The target is a DUF559 domain-containing protein from Corynebacterium, and the sequence used here may be just one domain of it. Its binding site is mostly helical, with a few loop segments, and mixes nonpolar side chains with charged ones.

Target sequence: MPDGLDPLLVRAVQLVDCVRRHLQVSPDALLEAAWGRVDRPWLLKVLNLSSRFADSPRETELRLLLQTVTKARQLELGEQVPVYRGRRLVTTFDFAIEPLNLGIMYDGQHHWEYDQRQKDARINLDLALEGWTVVRFAAATFHVVVPRMVELLDR

Starting design, a 65-residue minibinder: MSEEEKEMDQVIEFLEKLADESGVPPLVNAIVKALRRIKKGEAEGSVTPAAYLKWLKELLKEEIK

Co-folded model of the target and the binder:
Amino acid sequence: MPDGLDPLLVRAVQLVDCVRRHLQVSPDALLEAAWGRVDRPWLLKVLNLSSRFADSPRETELRLLLQTVTKARQLELGEQVPVYRGRRLVTTFDFAIEPLNLGIMYDGQHHWEYDQRQKDARINLDLALEGWTVVRFAAATFHVVVPRMVELLDR
Amino acid sequence: MSEEEKEMDQVIEFLEKLADESGVPPLVNAIVKALRRIKKGEAEGSVTPAAYLKWLKELLKEEIK
């Protein structure tokens, strides 16, 4: 009995996210092409879960996992949320729960270059000054996304 | 044939070969049809092909070498 994500649904949303992000295929164009071939209620569910902003299949999976937690708590999950100090862009979060000033990032690969570490330290300082809490997930910590977010949001 | 058209053809060929292995063949086939319509100018769309080939291959590569 699944209490989590259906793997076939995740695969479908990943495929649709990819084509929406990189091929600019509209939901209407896909619905029209699918006429008579794909169960329509199922496809509408896939499209409702899809996004134009995912940069990788892992980001799609992360979004869907985060949404299981946020929807249960009537919180909206923002995507590609910029943070400013004055008119200067500090960073853009992959996801955010804006009423909680909670930013969420996925670090798909490490960048351990010196310049990147200096930039991250400065960004973290600016984010702290703007009152943001930042949570970062990576490939090694991907399996704890749901329990960590539940713990964070229920405290 | 433009570079963008060649890359679209590569995406379509990749998807056609992998439709049955995707776990969701009817959806993959619908995506192919939508892409062909965009290629023919019968639907709205634009293409930045190199990134999506990489993404599709990453998504499906555990089933394909």
């Amino acid at each position: 009995m699944p209490d989590g994500l259906d793997p076939l649904l995740v695969r479908a949303v990943q495929l649709v996210d990819c084509v929406r992000r990189h091929l600019q295929v509209s939901p209407d164009a896909l619905l029209e092409a699918a006429w008579g071939r794909v169960d329509r209620p199922w496809l509408l569910k896939v499209l409702n879960l899809s996004s134009r902003f995912a940069d990788s299949p892992r980001e799609t999976e992360l979004r869907l996992l985060l949404q299981t937690v946020t929807k249960a708590r009537q919180l909206e999950l923002g995507e590609q949320v910029p943070v400013y100090r004055g008119r200067r862009l500090v960073t853009t979060f992959d996801f955010a729960i804006e009423p909680l000033n909670l930013g969420i990032m996925y670090d798909g690969q490490h960048h351990w270059e010196y310049d990147q570490r200096q930039k991250d330290a400065r960004i973290n300082l600016d984010l702290a000054l703007e009152g943001w809490t930042v949570v970062r997930f990576a490939a090694a910590t991907f399996h704890v996304v749901v329990p960590r977010m539940v713990e964070l949001l229920d405290r | 044939m433009s570079e963008e058209e060649k890359e679209m053809d590569q995406v379509i060929e990749f998807l056609e070969k992998l439709a049955d292995e995707s776990g969701v063949p009817p959806l993959v086939n619908a995506i192919v049809k939508a892409l062909r319509r965009i290629k023919k100018g019968e639907a709205e769309g634009s293409v930045t092909p190199a990134a999506y080939l990489k993404w599709l291959k990453e998504l499906l590569k555990e089933e394909i070498k």

All structures and binding outcomes here are computed, not measured. Each candidate makes one or more substitutions in the current lead, the best binder so far.

Binder Arg37, in helix 2, forms a salt bridge with target Glu32. How would p.Arg37Lys change the interaction?

Result: It likely wouldn't change predicted binding. Lysine keeps the salt bridge, so either positive side chain seems to serve. The starting design remains the current lead.

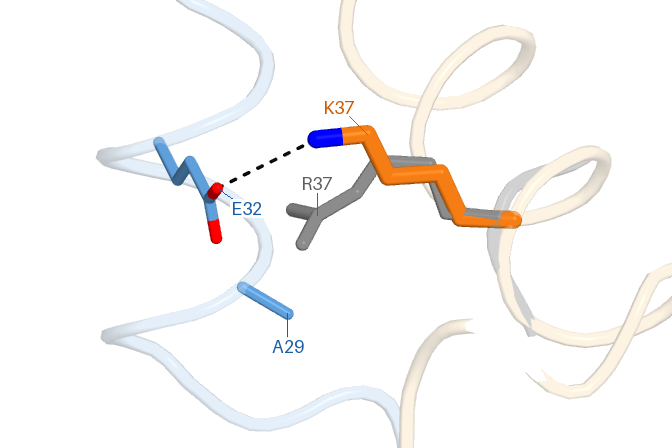
The p.Arg37Lys substitution beside target Ala29 and Glu32, with the old side chain gray, the new one orange and target residues blue. Each close-up shows one of several predicted models, with close polar atoms joined by dashes; the discussion ignores those that don't recur across predictions.

In binder helix 3, Tyr52 rests against target Cys18, His22 and Leu23, while binder Glu63 pairs with target Arg11. How does p.Tyr52Thr with p.Glu63Asp rate as a modification?

Result: Beneficial, most likely, for predicted binding. Thr52 still meets target Cys18 and Leu23, and Asp63 makes a backbone hydrogen bond to target Arg11. Binder Trp55 gains a hydrogen bond to the backbone of target Gln14, while binder Ile31 leaves target Val19. Shorter side chains may let the helix settle differently, though neither substitution can be credited alone. Both are carried forward.

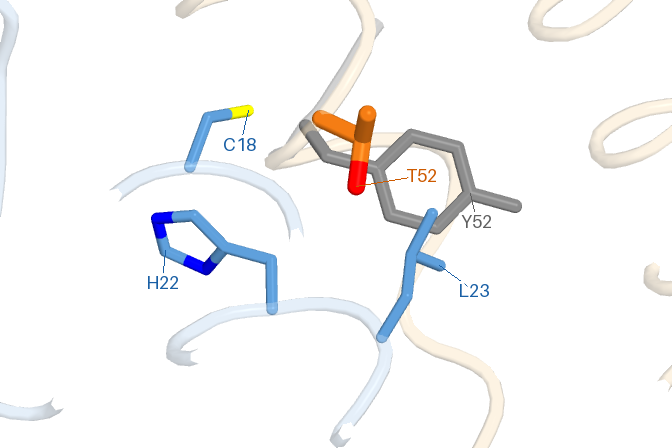
The p.Tyr52Thr substitution with target Cys18, His22 and Leu23.

Binder Lys33, in helix 2, touches target Ala33 and lies near another positive charge, target Arg37. Can the p.Lys33Glu variant out-bind the current lead?

Result: No, it is predicted to tie. Glu33 keeps the alanine contact and forms a salt bridge with target Arg37. The cost of drawing charged groups away from water may offset that attraction. Lysine stays.

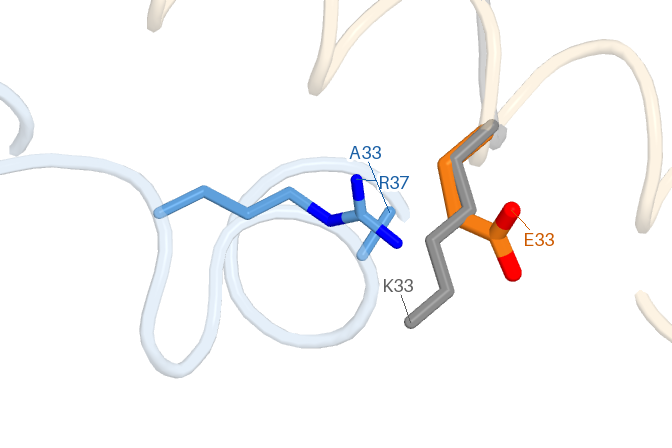
The p.Lys33Glu substitution with target Ala33 and Arg37.

Binder Leu27, also in helix 2, nestles against target Ala12, Val16 and Trp42. Is the effect on affinity positive, negative or null when p.Leu27Met accompanies p.Lys33Glu?

Result: Null, by prediction. Met27 additionally reaches target Leu43, and Glu33 again pairs with target Arg37, but the binder's own Arg37 now lies near that same target arginine. Gains and repulsion may cancel, or leucine may already fill the patch adequately. Neither substitution is kept.

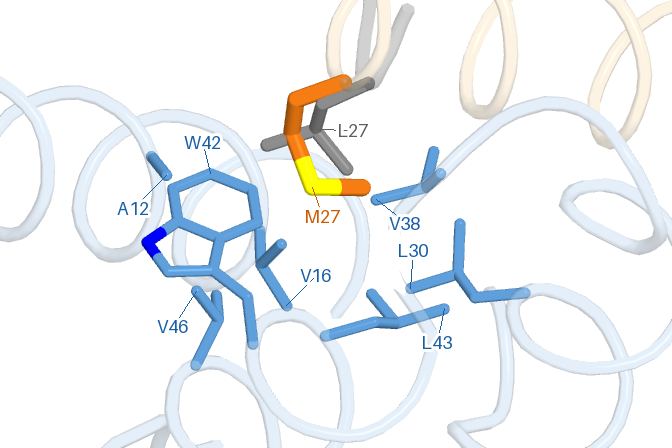
The p.Leu27Met substitution among target residues including Ala12, Val16, Trp42 and Leu43.

Binder Pro26, early in helix 2, only grazes target Arg37 and Val38. Good or bad for binding: p.Pro26Ala?

Result: Neither good nor bad, as modelled. Alanine is just as peripheral, suggesting that the interface depends little on the proline ring. Binder Val47 picks up a contact with target Leu23, but the current lead stands.

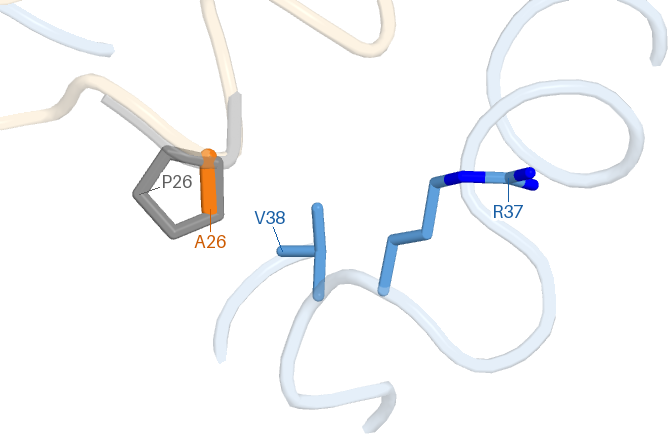
The p.Pro26Ala substitution near target Arg37 and Val38.

Binder Gly23, in the loop after helix 1, makes only faint contact with target Leu8. Does p.Gly23Ile leave binding intact?

Result: No, it severely impairs predicted binding. Isoleucine lies against target Leu8, a contact that does not explain the loss. Glycine permits backbone angles that a branched residue adopts poorly, so loop strain is a plausible cause. Glycine stays.

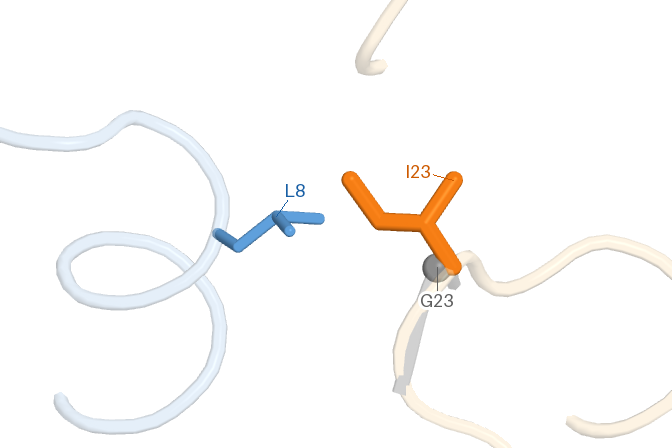
The p.Gly23Ile substitution beside target Leu8.

Binder Gly45, in the loop before helix 3, skims target Leu23 and Gln24. How would p.Gly45Pro change the interaction?

Result: Predicted binding likely wouldn't change. Proline has no lasting contact with the target. Binder Ser46 loses its backbone hydrogen bond with target Leu23, while binder Thr48 gains a hydrogen bond to target His22, perhaps an even trade. The substitution is set aside.

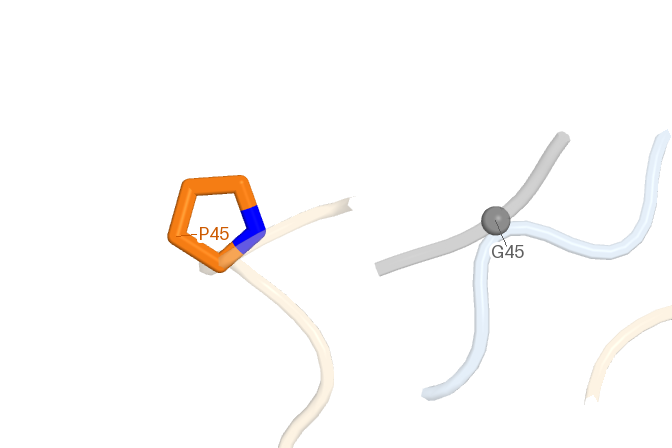
The p.Gly45Pro substitution, with the old binder overlaid on the new pose and no target residue near enough to draw.

Binder Leu59, in helix 3, sits among target Arg11, Gln14, Leu15 and Pro57. How does p.Leu59Met rate as a modification?

Result: Most likely beneficial, according to the prediction. Methionine has the same neighbors, but its flexible, unbranched chain may fit them more comfortably. Binder Trp55 now also leans on target Gln14 and binder Glu62 on target Arg58, while binder Leu56 withdraws from target Cys18. Met59 joins the current lead.

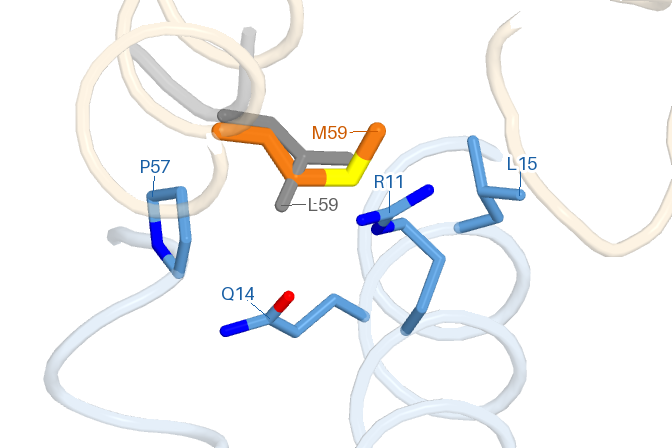
The p.Leu59Met substitution with target Arg11, Gln14, Leu15 and Pro57.

Next door, binder Glu58 touches target Pro57. Can the p.Glu58Met variant out-bind the current lead?

Result: No, the two tie in computed binding. Methionine meets target Ser56 as well as Pro57, yet neither the added contact nor the lost charge appears to matter much. Glutamate stays.

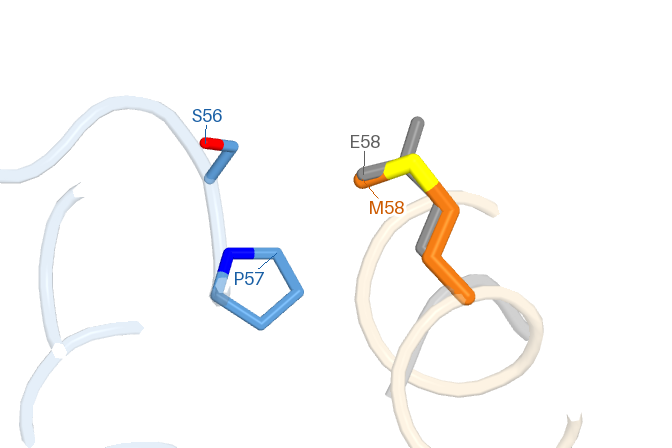
The p.Glu58Met substitution beside target Ser56 and Pro57.

In helix 1, binder Leu18 brushes target Leu15, and binder Ser22 makes a backbone hydrogen bond to target Arg11. Is the effect of p.Leu18Ile with p.Ser22Arg on affinity positive, negative or null?

Result: Strongly negative, as predicted by the comparison with the current lead. Ile18 remains marginal, while Arg22 loses the hydrogen bond and presses its positive charge close to target Arg11. Repulsion is a likely cause, although isoleucine could also disturb the binder's own helix. Both are dropped.

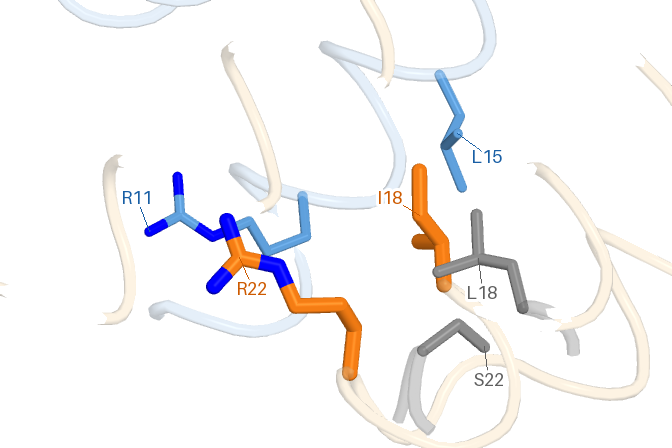
The p.Ser22Arg and p.Leu18Ile substitutions with target Arg11 and Leu15.

Binder Gly23 hardly reaches target Leu8, and binder Glu58 rests on target Pro57. Good or bad for binding: p.Gly23Pro with p.Glu58His?

Result: Bad, in the prediction. His58 keeps its neighbor and Pro23 meets target Arg11, but hydrogen bonds vanish from binder Ser22, Thr48 and Trp55 to target Arg11, His22 and Gln14, respectively. Given the earlier substitutions at these positions, losing the flexible glycine is the likelier cause, though this pair cannot prove it. Neither is kept.

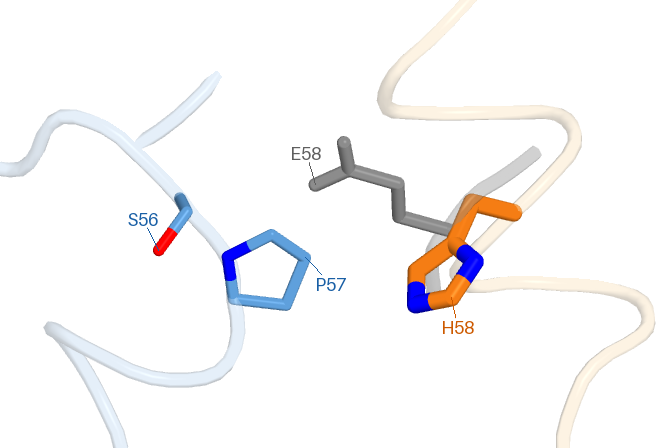
The p.Glu58His substitution beside target Ser56 and Pro57.

Binder Glu62, in helix 3, lies against target Arg58 and forms a salt bridge with it, close to the negative target Glu61. Does p.Glu62Asp leave binding intact?

Result: Yes, modelled binding is essentially untouched. The shorter aspartate holds the salt bridge while shedding both the packing and the nearby like charge, changes that may balance. The current lead is unchanged.

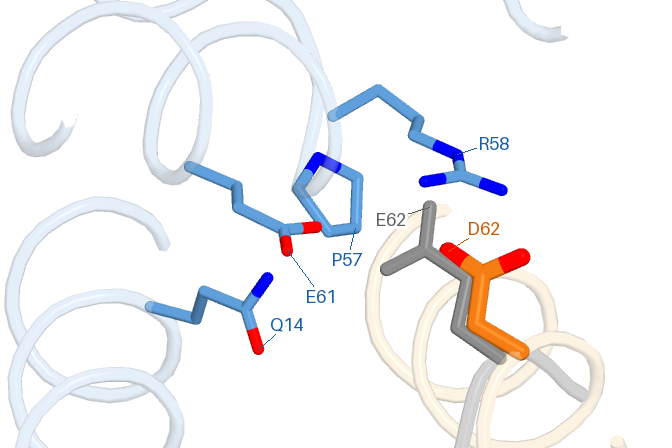
The p.Glu62Asp substitution with target Gln14, Pro57, Arg58 and Glu61.

Binder Ala34, in helix 2, is just within reach of target Val25, Ala29 and Ala33. How would p.Ala34Val change the interaction?

Result: It is predicted to strengthen it. Valine fits against target Val25, Ala29 and Leu30, probably filling nonpolar space that alanine's methyl group leaves open. Val34 is carried forward.

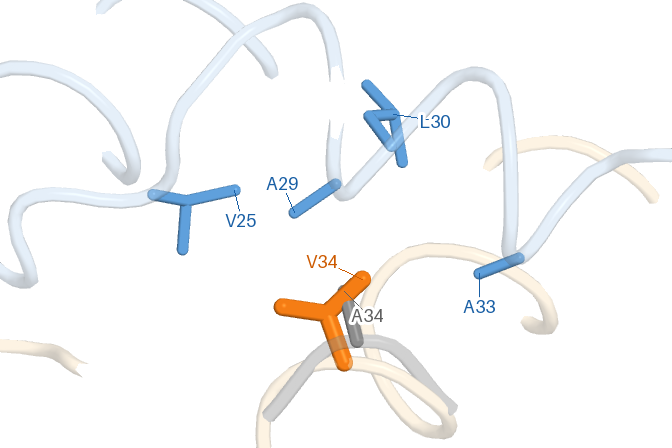
The p.Ala34Val substitution with target Val25, Ala29, Leu30 and Ala33.

Binder Trp55, in helix 3, spans target Gln14, Asp17, Cys18, His22 and the stretch from Ala54 to Pro57, and hydrogen-bonds to the backbone of that glutamine. How does p.Trp55Thr rate as a modification?

Result: Harmful, most likely, to predicted binding. Threonine retains only target Cys18 and Pro57, and binder Glu62 loses its salt bridge with target Arg58. A small side chain apparently cannot cover the surface that the broad indole ring does. Tryptophan stays.

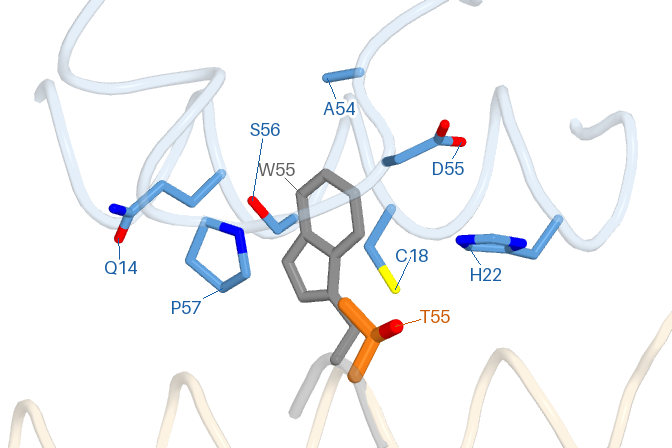
The p.Trp55Thr substitution among target residues including Gln14, Cys18, His22 and Pro57.

The adjacent binder residue, Leu56, lightly touches target Leu15. Can the p.Leu56Met variant out-bind the current lead?

Result: No, it is expected to fall short. Methionine reaches target Cys18, so the contacts offer no clear explanation. Leucine may better support the packing of the binder's own helices, and it is retained.

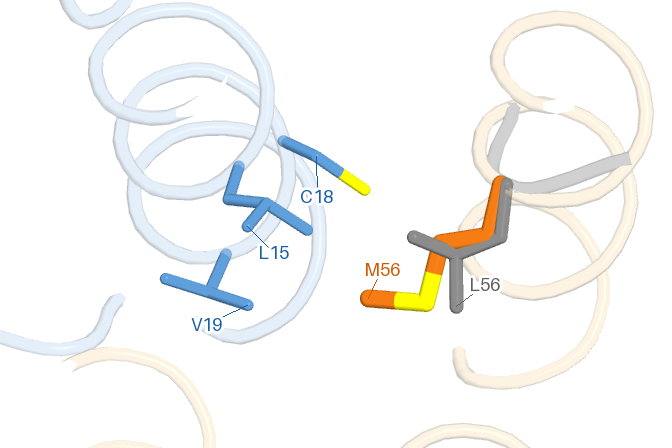
The p.Leu56Met substitution with target Leu15, Cys18 and Val19.

The many neighbors of binder Trp55 include the acidic target residues Asp17 and Asp55. Is the effect of p.Trp55Arg on affinity positive, negative or null?

Result: Negative, as computed. Arginine forms a salt bridge with target Asp55, hydrogen-bonds to its backbone and still touches target Ser56 and Pro57. However, it gives up target Gln14, Asp17, Cys18 and His22. A charge pair seems a poor exchange for the ring's broad coverage, and the current lead stands.

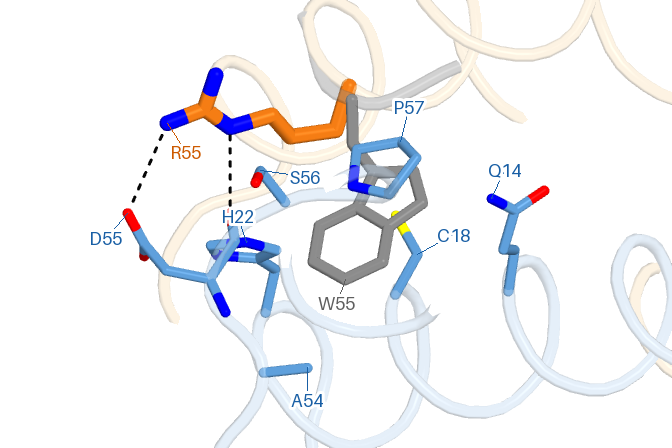
The p.Trp55Arg substitution among target residues including Gln14, Cys18, Asp55 and Pro57.

Binder Thr52 sits against target Cys18 and Leu23. Good or bad for binding: p.Thr52Glu?

Result: Very bad, the prediction says. Glutamate touches the same residues, while binder Trp55 loses its packing against target Gln14. Both tyrosine and threonine are uncharged, so the likely penalty is burying a charge against nonpolar neighbors with no partner. Threonine stays.

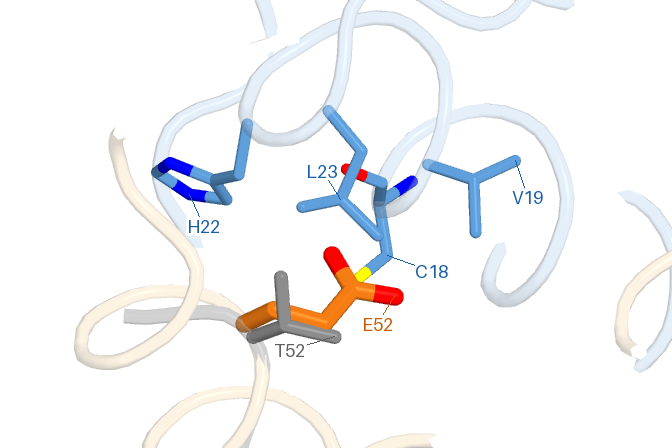
The p.Thr52Glu substitution with target Cys18, Val19, His22 and Leu23.

Binder Val24, in the first loop, touches target Trp42, while binder Trp55 bridges the target's surface from Gln14 to Pro57. Does p.Val24Leu with p.Trp55Arg leave binding intact?

Result: No, the pair impairs predicted binding. Leu24 adds contacts with target Leu8, Arg11 and Ala12, but Arg55 again trades broad packing for a salt bridge with target Asp55. Since p.Trp55Arg is unfavorable alone, it probably drives the loss, which leucine does not rescue. Neither is kept.

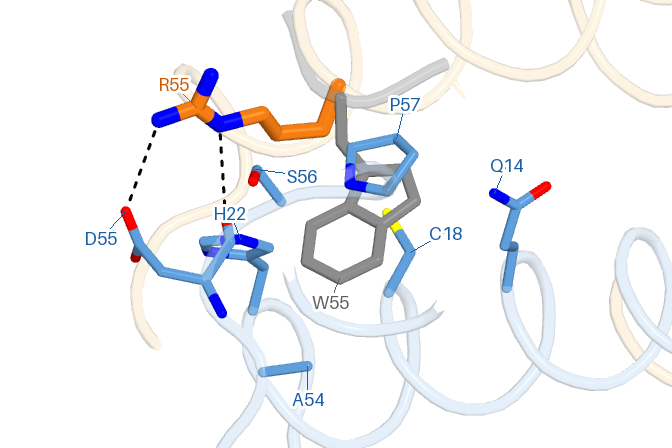
The p.Trp55Arg substitution in this paired candidate, with target residues including Cys18, His22, Asp55 and Pro57.

The best design overall carries p.Ala34Val, p.Tyr52Thr, p.Leu59Met and p.Glu63Asp. Its predicted binding is far better than the starting design's, and its interface is modelled with confidence.

Final sequence: MSEEEKEMDQVIEFLEKLADESGVPPLVNAIVKVLRRIKKGEAEGSVTPAATLKWLKEMLKEDIK

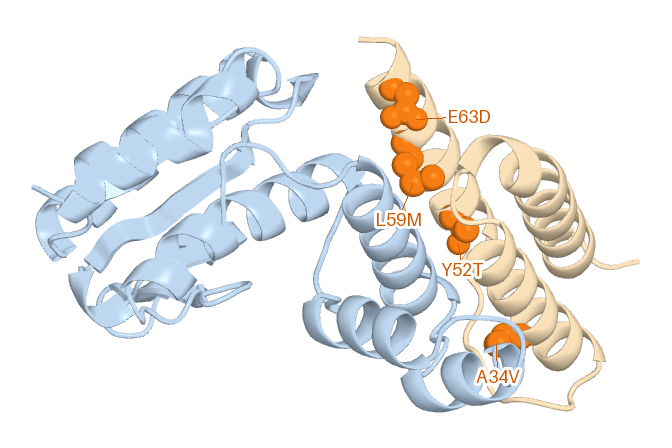
The whole final complex, with the target pale blue, the binder pale orange and side chains that differ from the start as orange spheres.

Against this target, the predictions favor a binder whose helix 3 presents tryptophan at position 55, spanning the target's Cys18 helix and the segment around its Pro57. They favor flexible, nonpolar methionine at binder position 59 and an uncharged residue at 52. Threonine there is supported only together with binder Asp63, which forms a salt bridge with target Arg11 in the final model. Either acidic residue at binder position 62 can pair with target Arg58.

On binder helix 2, the predictions favor nonpolar side chains: valine at 34 against target Val25, Ala29 and Leu30, and leucine or methionine at 27 beside target Trp42. Binder positions 26, 33, 37, 45 and 58 each tolerate a substitution without a predicted gain, even where a new salt bridge forms.

The changes to avoid in the binder are a small or charged replacement for Trp55, a negative charge at 52, methionine at 56 and a bulky residue in place of Gly23. Proline at 23 and arginine at 22 are also suspect, though each appears only alongside another substitution.